# Nanobody swaps at the ApaG interface

The starting design was a 120-residue nanobody (VHH) that sat against strands and neighbouring loops of protein ApaG from Bdellovibrio bacteriovorus, mainly through CDR2 and CDR3. All structures, and all judgments of whether a swap raised, lowered or preserved binding, were computed rather than measured.

Target sequence: MQKTSIPDFQITAKVVYVPSESRPDEGYHFFAYKITITNTGSTPAQLMSRHWVITDALGKKEEVRGPGVVGLQPKIQPGQTFEYDSACPLTTSTGSMVGRYFFVGESGESFSVEVPEFYLIAPLALH

Starting design: EVQLVESGGGVVQPGRSLRLSCAASGFLISSDSIHWVRQAPGKGLEWIGNINLIEWTSYNPSLKSLVTISRDDSTNTLYLQMNSLRAEDTAIYYCARRSFIEIKDGFQYWGKGTLVTVSS

Folding the sequences together gives this model.
């Protein structure tokens, strides 16, 4: 499959369930995640905003939009990896996140990069 | 009354190391994400990095090889270790608290800052 002609970015996510911050018997499941954003292209771009769609195990969706990430709008140079961490509580023991980062390139052009869906999965519980 | 108080700034020679402290009160430093941010004279804010409640750290990639963030939960204190200091590291250094939860975004509390001057 061919990639699009959009500036090249690679995005990965690492997810951990945090038992000490979770209350499973009250329907509160706390997931921490670390995002890595690598500019594999040849020109710098500035991350301006984010959009997340969070889906729980019942199919209920929540959308989050906001400026930047962790209060920042980083300019990411060619070959540079920007990383940050955050958390997502869920009312079900599993769910997923899928998202998009919106960038402005060096010439002022706007574009976006999809964050592939990643899963939030608590350790198995008895039925 | 949440407070963050930075200390350890001063004048240092290029090439030296310096450790800054951020003493927190009114909350547990282990309960949220705490960040170091700096502002050079006449410049905008520059993020240095953070440590979160599960002790994950993330760093500004242009500074990653030069800085280390740690915390001491028993003294409720955050640290910034800076190595191989350069003139461009001259700035006011702030610690700031922000919610670790994705939906609750924004820096809630800032310290007053501590000045670091790297003189050549």
């Amino acid at each position: 499959m061919q990639k699009t002609s959009i500036p090249d970015f690679q995005i990965t996510a690492k997810v951990v369930y945090v038992p000490s911050e979770s209350r499973p018997d009250e329907g509160y499941h706390f997931f921490a995640y670390k995002i890595t954003i690598t500019n594999t292209g040849s020109t710098p771009a500035q991350l301006m905003s984010r959009h997340w769609v969070i889906t729980d195990a019942l199919g209920k969706k929540e959308e989050v939009r906001g400026p930047g990430v962790v209060g920042l709008q980083p300019k990411i140079q060619p070959g540079q990896t920007f990383e940050y961490d955050s958390a997502c509580p869920l009312t079900t023991s599993t769910g997923s996140m899928v998202g998009r980062y919106f960038f402005v390139g060096e010439s002022g052009e706007s574009f976006s990069v999809e964050v592939p869906e990643f899963y939030l999965i608590a350790p198995l519980a008895l039925h | 009354e949440v407070q963050l108080v930075e200390s350890g700034g001063g004048v240092v020679q290029p090439g030296r190391s310096l450790r800054l402290s951020c003493a927190a009160s009114g909350f547990l430093i282990s309960s949220d994400s705490i960040h170091w941010v700096r502002q050079a004279p006449g410049k905008g804010l520059e993020w240095i990095g953070n440590i979160n409640l599960i002790e994950w750290t993330s760093y500004n990639p242009s500074l990653k090889s030069l800085v280390t963030i740690s915390r001491d939960d028993s003294t409720n204190t955050l640290y910034l270790q800076m190595n191989s200091l350069r003139a461009e590291d001259t700035a006011i250094y702030y610690c700031a608290r922000r919610s670790f939860i994705e939906i609750k975004d924004g820096f809630q509390y800032w310290g007053k800052g501590t000045l670091v001057t790297v003189s050549s």

Numbering ran sequentially along each chain, without an antibody scheme. Each candidate was compared with the parent sequence, meaning the best design up to that point.

## I103G

Binder Ile103, in CDR3, rested against target Val64. I103G appeared to improve predicted binding greatly and was carried forward. Gly103 only grazed target Arg50 and Val64, while binder Glu102 gained contact with Val64 and lost a hydrogen bond to target Ser86. Removing the branched side chain may have relieved crowding or backbone strain.

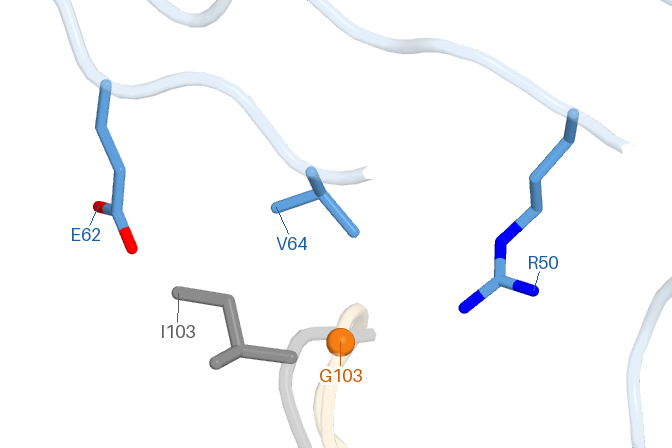
I103G near target Arg50, Glu62 and Val64, with the old side chain gray, the new residue orange and the target blue. Only one of the repeated predictions is pictured each time, with dashes for its possible hydrogen bonds; the text counts only contacts that most of the models share.

## S58N

Binder Ser58, in CDR2, hydrogen-bonded to target Lys34 and Asp85 and touched Glu83. Introduced into this binder, S58N was a predicted improvement for binding and was kept. Asn58 preserved those contacts and added target Tyr84, although binder Lys64 lost its salt bridge to target Glu83. The longer, neutral amide probably filled this polar site better.

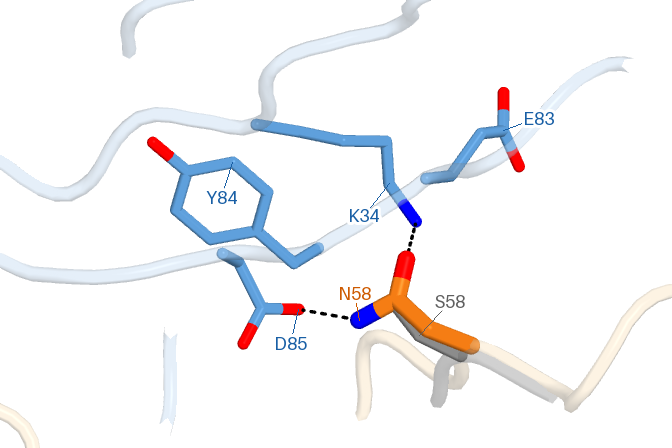
S58N beside target Lys34, Glu83, Tyr84 and Asp85.

## E55G, N58S and R98E

Binder Glu55 had no stable contact, Asn58 met target Lys34 and Glu83 through Asp85, and binder Arg98 touched target Val70 and hydrogen-bonded to its backbone. Relative to the parent sequence, these swaps greatly weakened the modelled association and were dropped. Ser58 lost target Tyr84, and Glu98 lost the backbone bond, which a carboxylate cannot donate. Either loss could have contributed, as could a looser CDR2 with glycine.

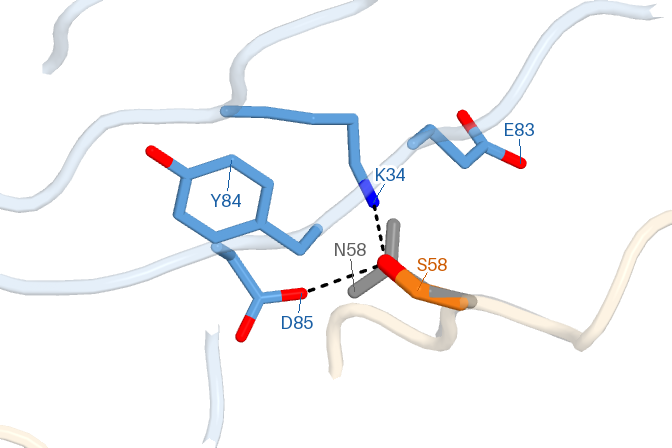
N58S beside target Lys34, Glu83, Tyr84 and Asp85.

## W56Y, N58W and I101N

Binder Trp56 covered target Lys14, Val16, Ala32, Tyr33, Lys34 and Asp85. Binder Asn58 bonded to the last two, and Ile101 touched target Phe30 and Pro89. Predicted affinity declined steeply from the parent sequence, and the candidate was discarded. It could not be placed reliably, so its contacts offered no explanation.

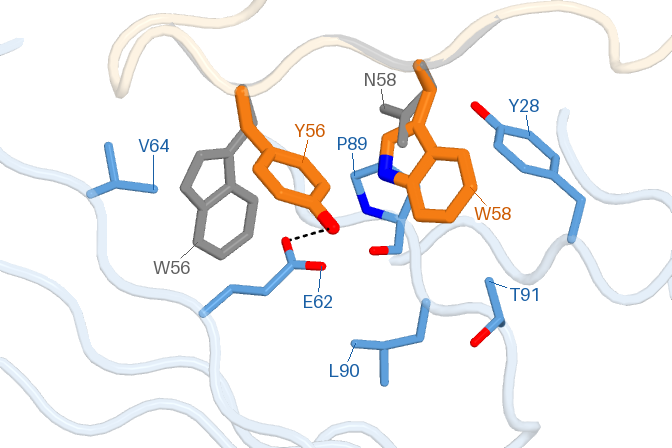
W56Y and N58W, with the old binder overlaid on the new pose, near target Tyr28, Glu62, Val64 and Pro89.

## L53I

Binder Leu53, in CDR2, lay against target Glu21 and Phe30. L53I was essentially binding-neutral in the prediction and was not kept. Ile53 touched the same residues, suggesting that either hydrophobic isomer fitted.

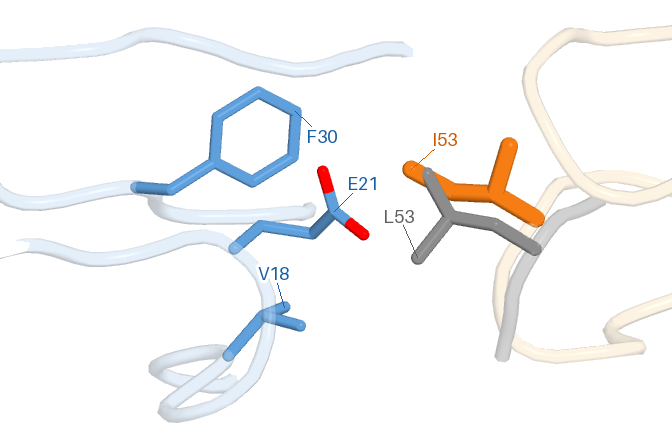
L53I beside target Val18, Glu21 and Phe30.

## I54V, R98K and F100M

Binder Ile54 touched target Val18, Arg98 held target Val70, and Phe100 spanned target Phe30, Ala32 and Asp85 through Ala87. In our computational screen, these swaps were predicted to strengthen binding slightly, and all entered the parent sequence. Val54 and Lys98 kept their partners, though Lys98 lacked the hydrogen bond. Met100 covered less surface but retained the backbone bonds to target Ser86 and Ala87, so the aromatic ring seemed dispensable. The contacts did not single out a source for the gain.

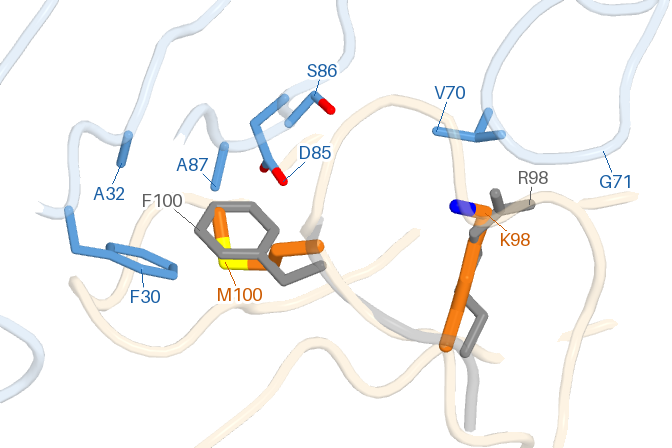
F100M and R98K near target Phe30, Val70, Ser86 and Ala87.

## S31R, G106E and Q108D

Binder Ser31 in CDR1, like Gly106 and Gln108 in CDR3, had no lasting target contact. The swaps appeared to have little effect on predicted binding and were left out. Arg31 formed a salt bridge with target Glu21, perhaps too exposed to water to add much.

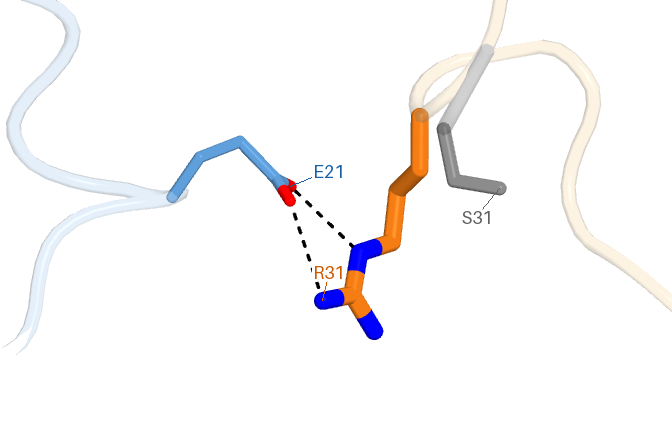
S31R beside target Glu21.

## D32Y

Binder Asp32, in CDR1, lay off the interface. Introduced here, D32Y was a roughly neutral change for computed binding and was not adopted. Tyr32 also found no steady partner, probably because the target was out of reach.

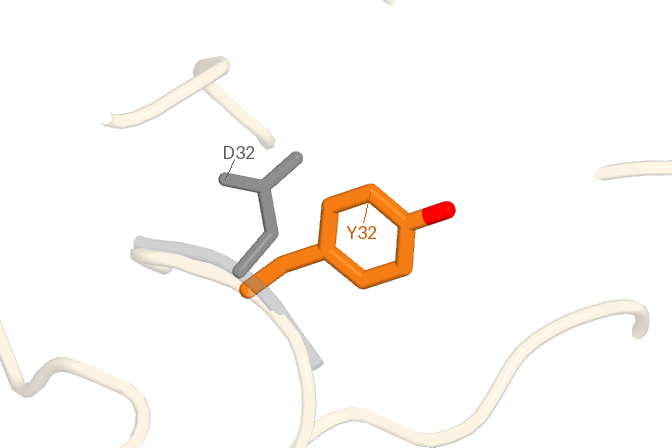
D32Y, with no target residue close enough to draw.

## I34M, K98R and G106E

Binder Lys98 touched target Val70, whereas binder Ile34 and Gly106 had no persistent contacts. Relative to the parent sequence, the swaps scarcely altered the modelled association and were set aside. Only Arg98 engaged the target, again at Val70, suggesting that either long, basic side chain served.

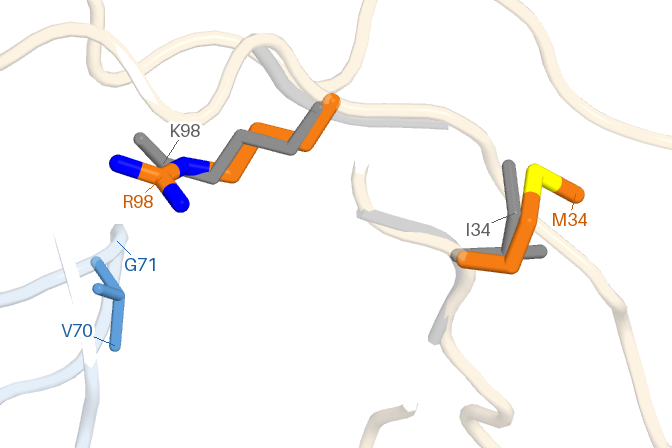
K98R and I34M, shown with target Val70 and Gly71.

## D105Q

Binder Asp105, in CDR3, formed a salt bridge with target Arg50. With D105Q, predicted affinity declined from the parent sequence, so aspartate stayed. Neutral Gln105 made no stable contact. As the only swap, it pointed to the value of a negative charge facing that arginine.

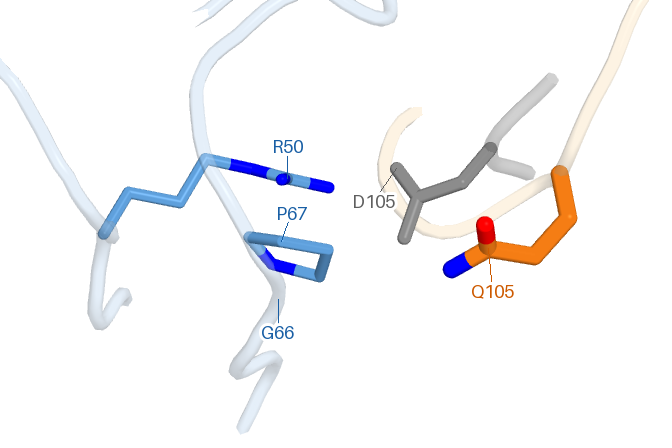
D105Q near target Arg50, Gly66 and Pro67.

## S33D, N50H and W56D

Binder Ser33 grazed target Asp85, binder Asn50 hydrogen-bonded to it, and Trp56 covered the adjoining strands. This candidate was a large loss for predicted binding and was rejected. His50 kept the bond, but Asp33 had no partner and Asp56 only brushed target Lys34. Binder Leu53 and Val54 also lost contacts. Replacing the broad indole with a small carboxylate plausibly loosened CDR2, although that swap was never tested alone.

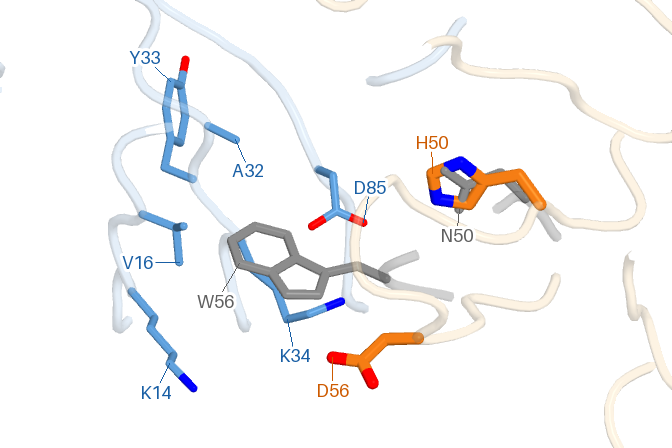
W56D and N50H near target Lys14, Val16, Ala32, Tyr33, Lys34 and Asp85.

## N58D

Binder Asn58 hydrogen-bonded to target Lys34 and Asp85. In our screen, N58D was predicted to weaken binding slightly and was not retained. Asp58 gained a salt bridge with target Lys34 but sat close to the target's acidic Glu83 and Asp85, and binder Asn50 lost its bond to the latter. Repulsion probably just outweighed the new attraction.

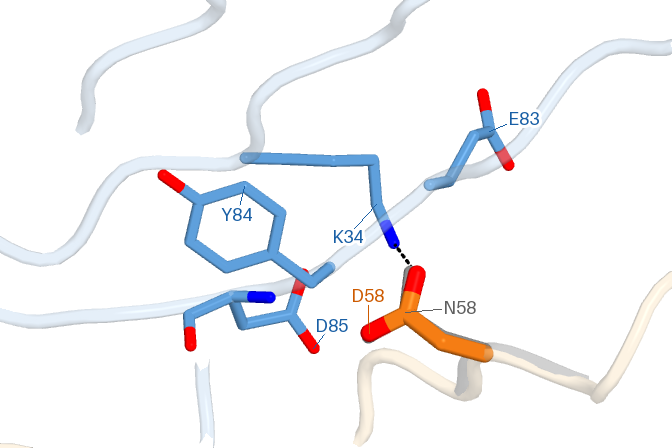
N58D beside target Lys34, Glu83, Tyr84 and Asp85.

## K98R, G103P and K104R

Binder Lys98 touched target Val70, Gly103 skimmed target Arg50 and Val64, and binder Lys104 had no regular partner. The swaps appeared to impair predicted binding and were dropped. Pro103 leaned on target Val64, while binder Glu102 lost its packing against target Trp52 and its hydrogen bond to Ser86. Proline's rigidity was a plausible cause, since K98R had been tolerated elsewhere, but K104R could not be excluded.

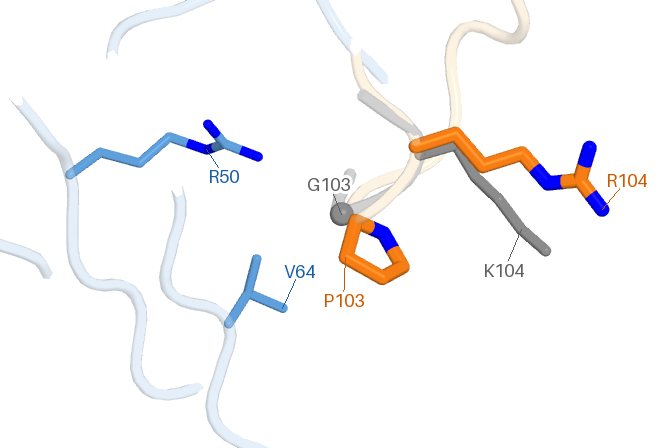
G103P and K104R near target Arg50 and Val64.

## M100T, E102I and D105V

Binder Met100 bonded through its backbone to target Ser86 and Ala87. Binder Glu102 hydrogen-bonded to target Tyr33 and Ser86 and, like binder Asp105, paired with target Arg50. Introduced together, the swaps were a predicted setback for binding and were not kept. Thr100 preserved the backbone bonds, and Ile102 nestled among target Trp52, Ile54, Val64, Ala87 and Cys88. Both salt bridges vanished, and the added hydrophobic contact apparently did not compensate.

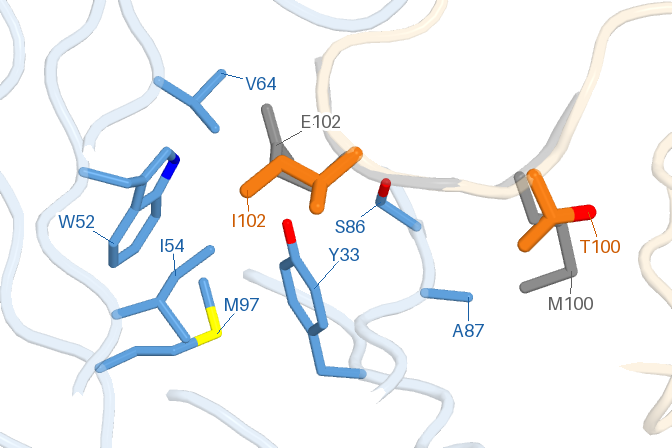
E102I and M100T near target Tyr33, Trp52, Ile54, Val64, Ser86 and Ala87.

## S31R, K98R and Q108D

Binder Lys98 lay against target Val70, while binder Ser31 and Gln108 had no settled contacts. Relative to the parent sequence, the swaps left the modelled association about the same and were not adopted. Arg98 regained the bond to the backbone of target Val70. Arg31 paired with target Glu21 but approached target Arg23, whose like charge may have offset any benefit.

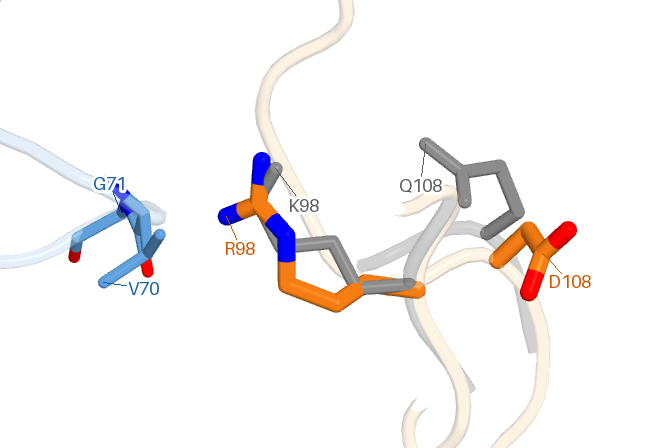
K98R and Q108D, shown with target Val70 and Gly71.

## The design with I54V, S58N, R98K, F100M and I103G

The best design overall carried these five swaps. It had a confidently modelled interface and was predicted to bind far better than the start.

Final sequence: EVQLVESGGGVVQPGRSLRLSCAASGFLISSDSIHWVRQAPGKGLEWIGNINLVEWTNYNPSLKSLVTISRDDSTNTLYLQMNSLRAEDTAIYYCARKSMIEGKDGFQYWGKGTLVTVSS

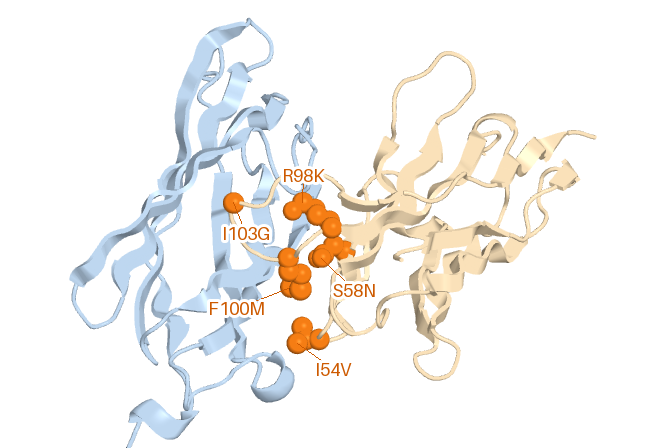
The final complex, with the target pale blue, the binder pale orange and side chains that differ from the start as orange spheres.

## What the predictions favored against ApaG

In CDR2, the predictions favored a broad aromatic at binder position 56, aliphatic residues at 53 and 54, and neutral hydrogen-bonding groups at 50, 52 and 58 around target Asp85. Asparagine was the best residue tried at 58. The binder's framework added packing through Trp47 and Pro61 around target Phe82.

In CDR3, they favored glycine at binder position 103, acidic residues at 102 and 105 facing target Arg50, and lysine or arginine at 98. The backbones of binder residues 100 and 102 paired with target Ala87, while Ile101 covered target Pro89.

Single swaps argued against a negative charge at binder position 58, a bulky isoleucine at 103 and loss of the charge at 105. Combined swaps warned, less specifically, against replacing Trp56 or Glu102, or placing an acid at 98 or proline at 103. Swaps in CDR1 brought no evident predicted gain.